A tyrosine in a surface loop, just past a strand of the target, was the landmark of this site. Next to it came a glycine, and farther along the surface rose a helix. The target was a DUF1801 domain-containing protein, and the binder was a nanobody, numbered here sequentially along its chain.

The target sequence: MPDRYRAVGERLHEIIKASSLALTPKVWYGMPGYAKDGKVVVFFRGAADERYMTLGFNETAHLDEGGLWPTAYALKELTAVEEAKIIEIVKRAVG

The starting nanobody: QVQLQESGGGLVQAGGSLRLSCTASGRTSSIVLYGWFRQAPGKEREFVATVLRFFDITDYADSVKGRFTISRDNAKNTVYLQMNSLKPEDTAVYYCAARLTTDNLDPYYYDYWGQGTQVTVSS

Predicted starting complex, target first:
């Protein structure tokens, strides 16, 4: 049940929206997605039977770094530390 | 195991307004997305609007943007479609739909559908 993640998701929504004016919230396969120029860059999900929420990035995200880089993060807790990291990552992903 | 019941359809003159309601019952706790679709006689069912259950994020078909507004009241397990500036082209059976899963590759996939409510817009 995603109820334990609902409050986290509401905060994520605000953080991601505030990270870049280029992002527009969009429905992405039943999940919150955030699009630049009509293409979803970042999304998040939390399933009832999962240990953590997922913050994911599509190939349109500007996260390339060498030959290997992460395109998804596990999120168990959203403290000021995680918020700061997410803001940095989302700003970079948008470009 | 989710039942959807639409209401609020009827006959209205062009330029008028209607508000459709759809109440979900049964195992509603897993619903993540509500949608409205419509089907005119002899045409394929087409997407109208969608809203996430837990976030104020919506999408609309281009043909209804600025005229229709989707919303929901989660305490009542109810989704609404406010239809303004109606045109004869909006005449159709309107269907409520609910989605429980995010892993289907079809962006317009919905698990459960209502029986539909007729909207008729006269010129």
């Amino acid at each position: 049940m995603p109820d334990r993640y609902r409050a986290v998701g509401e905060r994520l929504h605000e953080i991601i929206k505030a990270s870049s004016l280029a992002l527009t919230p969009k429905v992405w396969y039943g999940m919150p997605g955030y699009a630049k120029d009509g293409k979803v860059v970042v999304f998040f999900r939390g399933a009832a039977d999962e240990r953590y929420m997922t913050l994911g990035f599509n190939e349109t995200a500007h996260l390339d770094e060498g030959g290997l880089w992460p395109t998804a993060y596990a999120l168990k807790e959203l403290t000021a530390v995680e918020e700061a990291k997410i803001i940095e990552i989302v700003k970079r992903a948008v470009g | 195991q989710v039942q959807l019941q639409e209401s609020g359809g009827g006959l209205v003159q062009a330029g008028g307004s209607l508000r459709l309601s759809c109440t979900a019952s049964g195992r509603t706790s897993s619903i993540v997305l509500y949608g409205w679709f419509r089907q005119a006689p002899g045409k394929e069912r087409e997407f109208v609007a969608t809203v996430l259950r837990f976030f104020d994020i919506t999408d609309y078909a281009d043909s209804v943007k600025g005229r229709f507004t989707i919303s929901r009241d989660n305490a009542k397990n109810t989704v609404y479609l406010q239809m303004n500036s109606l045109k004869p082209e909006d005449t159709a059976v309107y269907y409520c739909a609910a989605r429980l899963t995010t892993d289907n590759l079809d962006p317009y996939y919905y698990d459960y559908w209502g029986q539909g409510t007729q909207v008729t817009v006269s010129s």

That tyrosine was the target's Y29, and the nanobody's CDR3 lay against it. CDR1 reached the target's V27 and G30, while CDR2 stretched from the strand around V27, across P32, to the helix carrying R6 and H13. Every structure and every effect of a replacement was inferred by computer prediction, not measured. Each trial was compared with the best design up to that point, which I'll call the working design.

We begin in CDR2 with T50→N, where the threonine rested against the target's V27. Predicted binding was judged better, and this became the working design. The asparagine touched the same valine, so the contacts don't explain the gain.

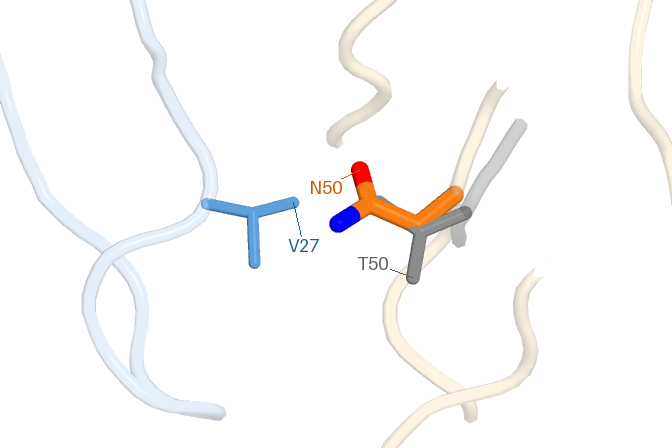
T50→N beside the target's V27, with the old side chain in gray, the new one in orange and target residues in blue. These views use one predicted model apiece and draw its polar contacts as dashes; the description keeps to bonds found in a majority of the models.

Trial 2 was I57→L, also in CDR2. The isoleucine sat among the target's H13, P25, K26, V27 and P32. This replacement was a large setback for predicted binding. Leucine no longer reached H13, and although the binder's L105 gained a backbone hydrogen bond to Y29, its T102 lost M31 and its D103 lost a salt bridge to R45. The two side chains differ only in where they branch, so shape probably mattered.

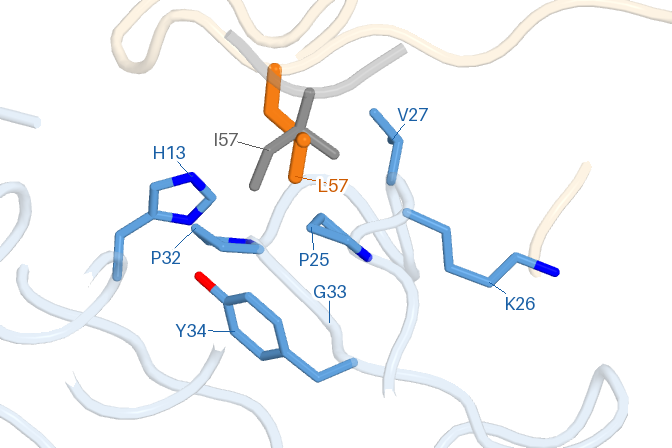
I57→L among the target's H13, P25, K26, V27 and P32.

Next came L52→W, at a CDR2 leucine that touched the target's V27, G30, M31 and P32. The computed verdict on binding was strongly unfavorable. The nanobody could no longer be placed reliably on the target. I would infer that this central position had too little room for an indole ring.

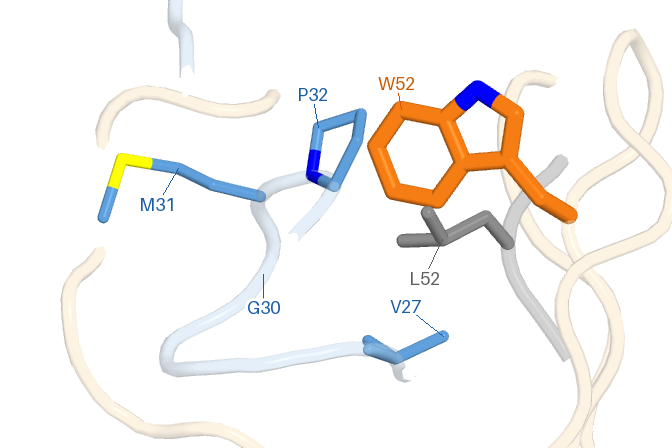
L52→W with the target's V27, G30, M31 and P32.

Trial 4 combined T102→Y and N104→M in CDR3. The threonine touched the target's G30 and M31 and hydrogen-bonded to R45, while the asparagine only grazed Y29. Predicted affinity improved, and both were carried forward. Y102 lay against G30, M31, R45 and A47, and M104 reached W28, Y29, M31 and F43. The binder's V32 also met G30 and its F54 met M1, though D103 lost its salt bridge. Covering more hydrophobic surface probably outweighed the polar losses, but neither replacement can claim the credit alone.

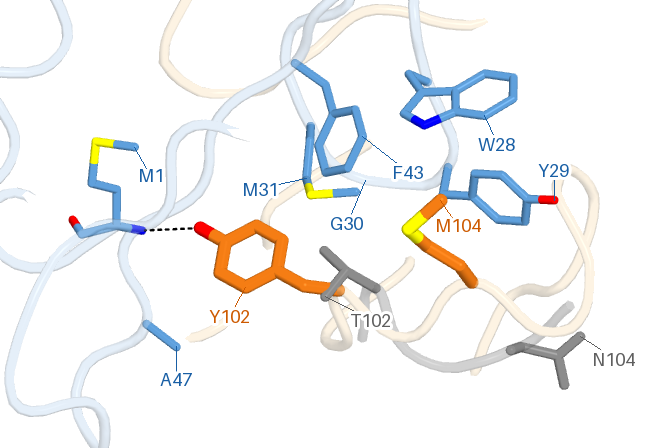
T102→Y and N104→M with the target's W28, Y29, G30, M31, F43 and A47.

Then F55→M in CDR2 was paired with D106→Y in CDR3. The phenylalanine spanned the target's M1, G9, E10, H13, P32 and F44, whereas the aspartate merely brushed Y29. Against the working design, modelled binding was judged much worse. Methionine kept only H13, P32 and F44, the tyrosine stayed at the margin, and the binder's V32 left G30. Either replacement could have been responsible.

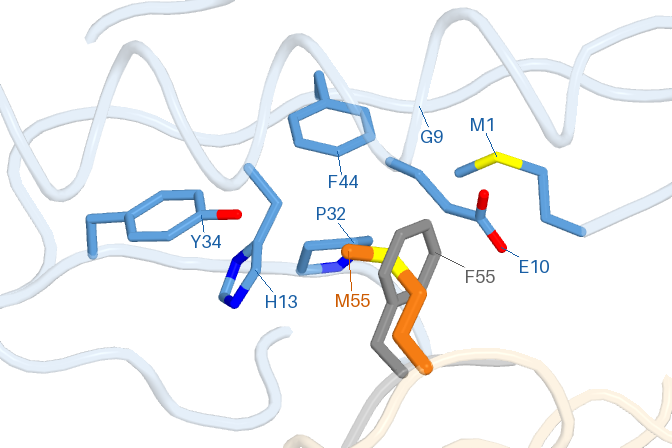
F55→M with the target's M1, G9, E10, H13, P32 and F44.

Trial 6 stayed within CDR3, with R99→G and Y102→F. The arginine leaned on the target's Y29, and the tyrosine covered G30, M31, R45 and A47. Together they dealt a heavy blow to expected binding. Glycine made no lasting contact, phenylalanine lost A47, and the binder's V32, L33 and L52 each gave up contact around V27 and G30. Removing the arginine may have loosened the loops, though the missing hydroxyl could also have contributed.

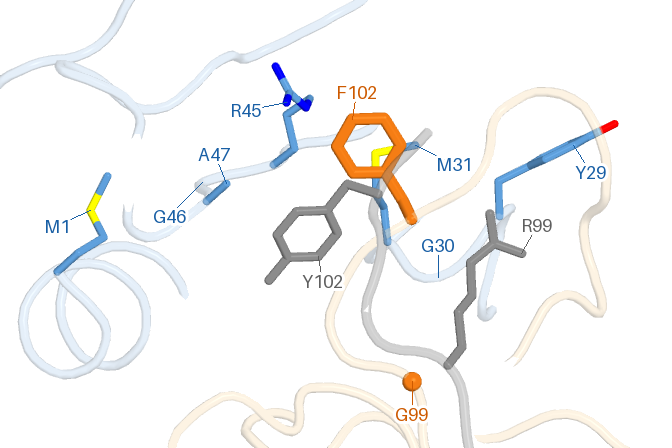
R99→G and Y102→F near the target's Y29, G30, M31, R45 and A47.

Trial 7 put F55→L together with P107→E. The phenylalanine bridged the target's helix, P32 and F44, and the CDR3 proline touched Y29. For predicted binding the call was neutral, so the working design stayed. Leucine held only E10, H13 and P32, glutamate still touched Y29, and the binder's V32 again left G30. Unless the two replacements offset each other, the ring at 55 was dispensable, which cautions against blaming its loss for trial 5.

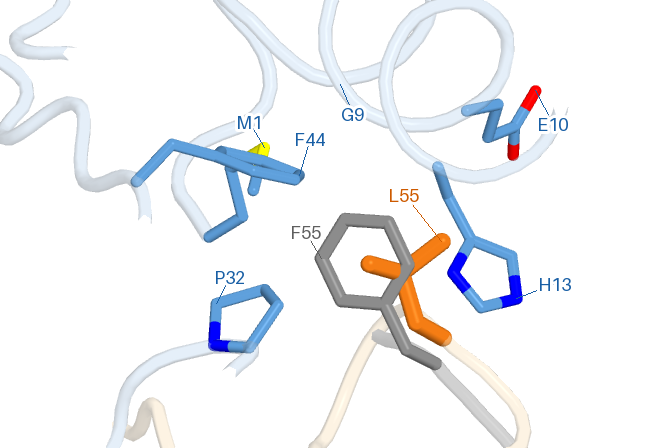
F55→L with the target's M1, G9, E10, H13, P32 and F44.

With N50→G, we return to the asparagine beside the target's V27. Computed affinity was about maintained, and the asparagine was kept. Glycine scarcely reached the valine, and the binder's D59 lost its hydrogen bond to the V27 backbone. Since glycine did about as well as asparagine, the earlier gain may have come from removing threonine's branched side chain.

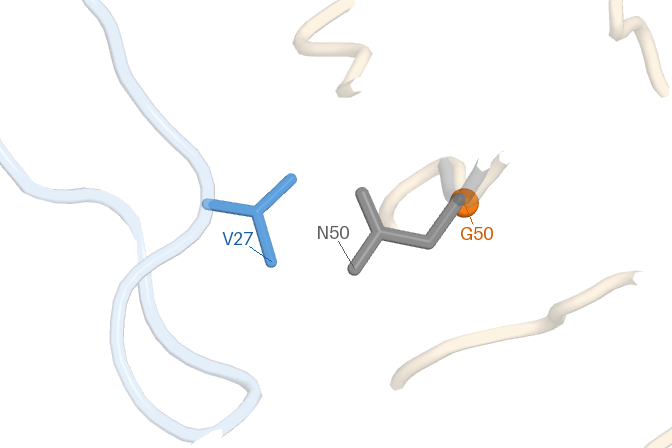
N50→G beside the target's V27.

Trial 9 made the single replacement R99→M, at the arginine lying against the target's Y29. The variant's predicted binding was judged far worse. Methionine only skimmed Y29 and G30, while the binder's M104 lost F43 and its V32 lost G30. Arginine's flat, charged tip suits an aromatic ring and may also have helped organize CDR3. Glycine and methionine could offer nothing similar.

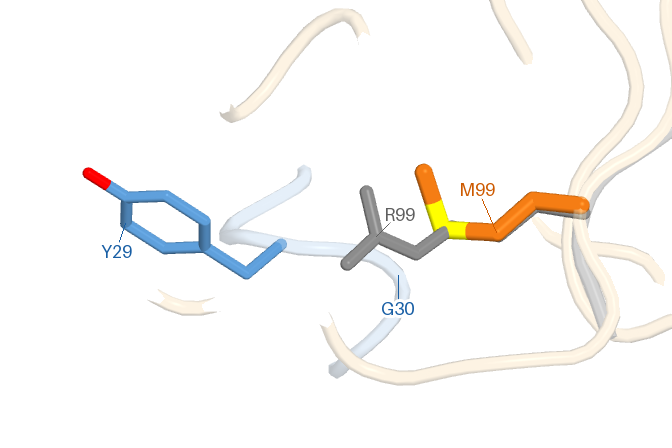
R99→M near the target's Y29 and G30.

Over in CDR1, L33→R replaced a leucine that touched the target's V27. Introduced into this binder, it set modelled binding back severely. No dependable arrangement of the complex emerged. Perhaps arginine was too long for the space, or its positive charge was unwelcome there.

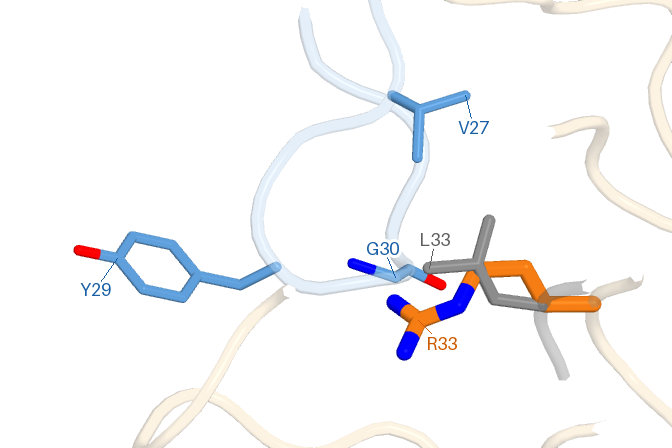
L33→R near the target's V27, Y29 and G30.

Trial 11 joined L52→I and T58→I in CDR2. The leucine contacted the target's V27, G30, M31 and P32, and the threonine was only just in reach of V27. The prediction for binding was unfavorable. I52 lost G30, as did the binder's V32, and I58 found no consistent partner. Branching nearer the backbone may have spoiled the fit at 52, although the pair can't be separated.

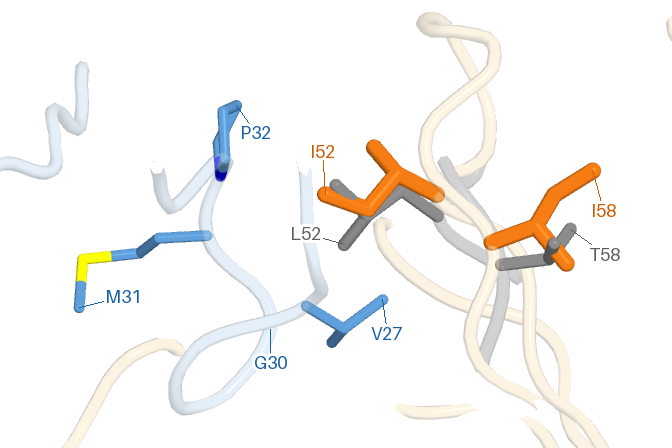
L52→I and T58→I with the target's V27, G30, M31 and P32.

Trial 12 revisited I57→L, now with the altered CDR3. The isoleucine still touched the target's H13, P25, K26, V27 and P32. Expected affinity worsened sharply. This time leucine kept H13 but lost K26 and V27, and the binder's V32 slipped off G30. In both backgrounds, leucine seemed unable to reach across the whole patch.

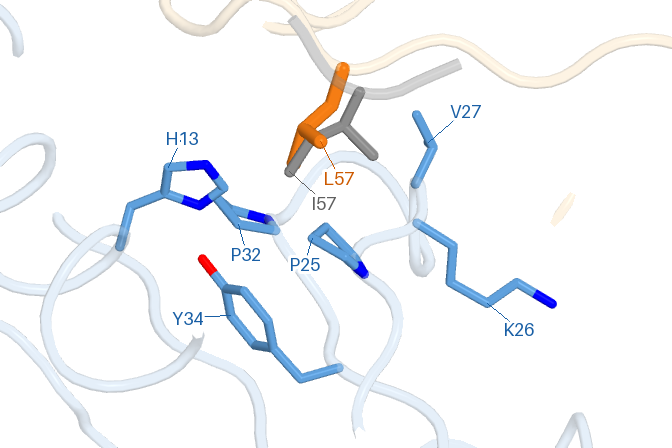
I57→L with the target's H13, P25, K26, V27, P32 and Y34.

I57→L then appeared alongside D106→Y, changing the isoleucine between the target's helix and strand and the aspartate at the fringe of Y29. Predicted binding came out far below that of the working design. The model could not settle on a bound arrangement. The leucine had been costly enough alone, so this told us little about the tyrosine.

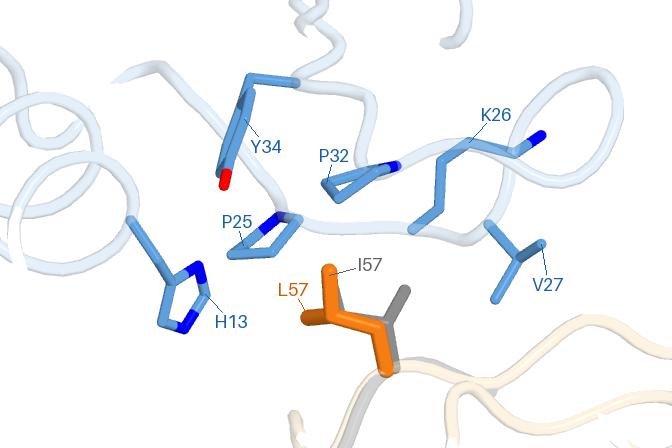
I57→L amid the target's H13, P25, K26, V27 and P32.

Trial 14 introduced aromatic rings through L33→W and R99→F, where leucine had met the target's V27 and arginine its Y29. The pair was a major setback for computed binding. Here too, the nanobody's placement was uncertain. Crowding at 33 and the loss of arginine at 99 were both plausible causes.

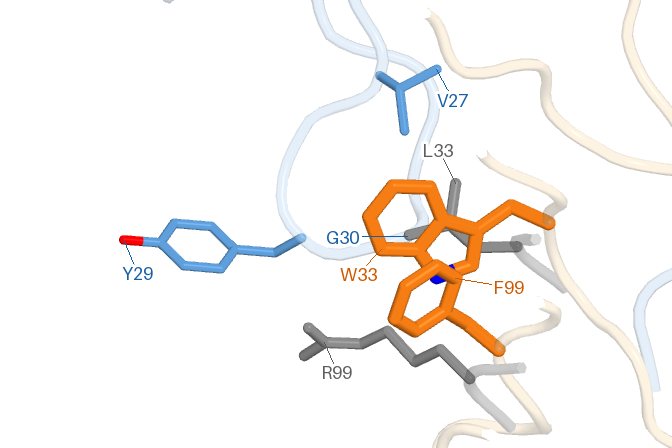
L33→W and R99→F near the target's V27, Y29 and G30.

Back in CDR2, F54→E replaced a ring that lay against the target's M1 and R6. The call on predicted binding was favorable, and the glutamate entered the working design. It kept the contact with M1 and formed a salt bridge with R6. A complementary charge apparently served that arginine better than a hydrophobic ring did.

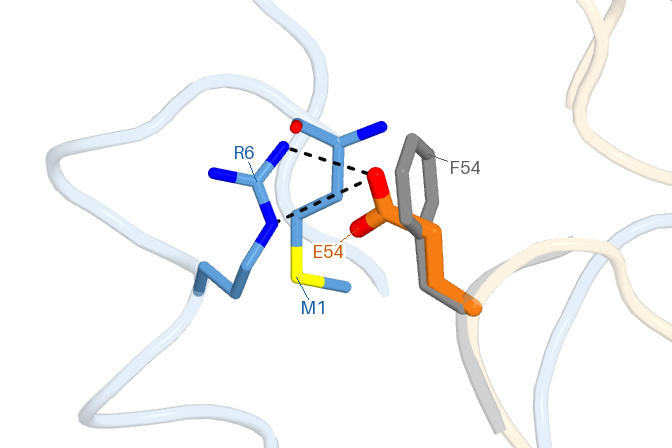
F54→E with the target's M1 and R6.

Trial 16 was M104→Y, at the CDR3 methionine nestled among the target's W28, Y29, M31 and F43. Modelled affinity worsened. Tyrosine added a backbone hydrogen bond with Y29 and a hydrogen bond to R45, but it lost W28. Flexible methionine probably fitted this hydrophobic cluster better, and the extra hydrogen bonds did not compensate.

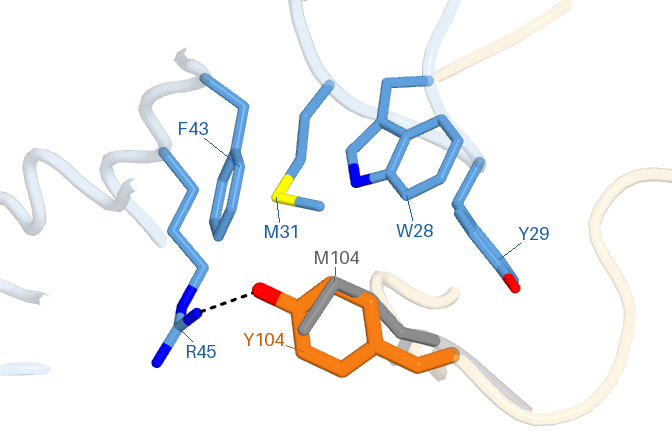
M104→Y among the target's W28, Y29, M31, F43 and R45.

Trial 17 combined L33→E in CDR1 with L105→V in CDR3. The first leucine touched the target's V27, and the second lightly brushed Y29. Predicted binding was judged better, and both were kept. E33 retained V27, reached G30 and hydrogen-bonded to its backbone, while V105 remained peripheral. A glycine leaves its backbone accessible, so that bond is an attractive explanation, but neither replacement was tested alone.

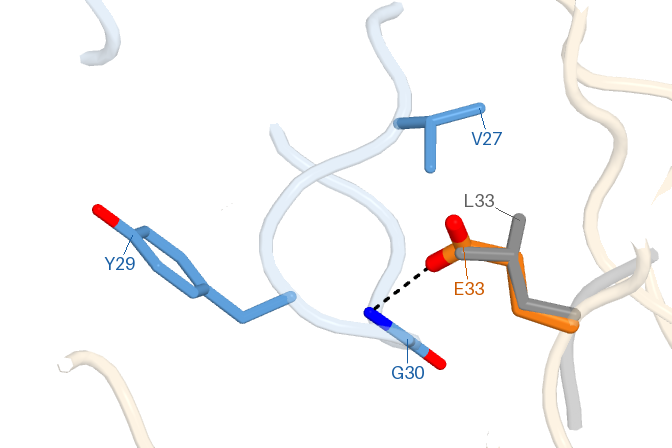
L33→E with the target's V27, Y29 and G30.

That was the best design overall, carrying L33→E, T50→N, F54→E, T102→Y, N104→M and L105→V. It was predicted to bind far better than the starting nanobody, with a confidently modelled interface.

Its sequence: QVQLQESGGGLVQAGGSLRLSCTASGRTSSIVEYGWFRQAPGKEREFVANVLREFDITDYADSVKGRFTISRDNAKNTVYLQMNSLKPEDTAVYYCAARLTYDMVDPYYYDYWGQGTQVTVSS

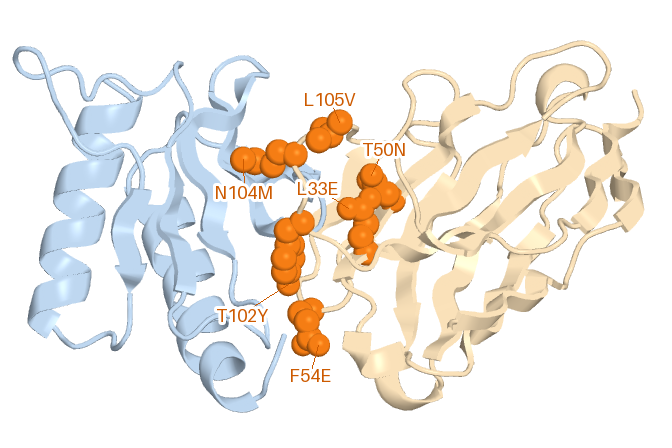
The final complex, with the target in pale blue, the binder in pale orange and side chains that differ from the start as orange spheres.

So what did this target want from a binder? At the center, the predictions favored closely fitted aliphatic side chains: L52 over the target's V27 and G30 to P32, and I57 between H13 and the strand. Nearby, position 55 offered a hydrophobic contact, with leucine apparently tolerated, and position 50 preferred asparagine or glycine to threonine. In CDR3, they favored R99 against the target's Y29, with Y102 and a flexible M104 covering the surface around M31.

The favored polar groups had specific partners on the target: E54 paired with R6, D59 with K26 and the V27 backbone, and, less certainly as a source of gain, E33 with the G30 backbone. The predictions argued against giving up R99, swapping I57 for leucine, placing tryptophan at 52 or tyrosine at 104, and putting arginine, or probably any very bulky side chain, at 33.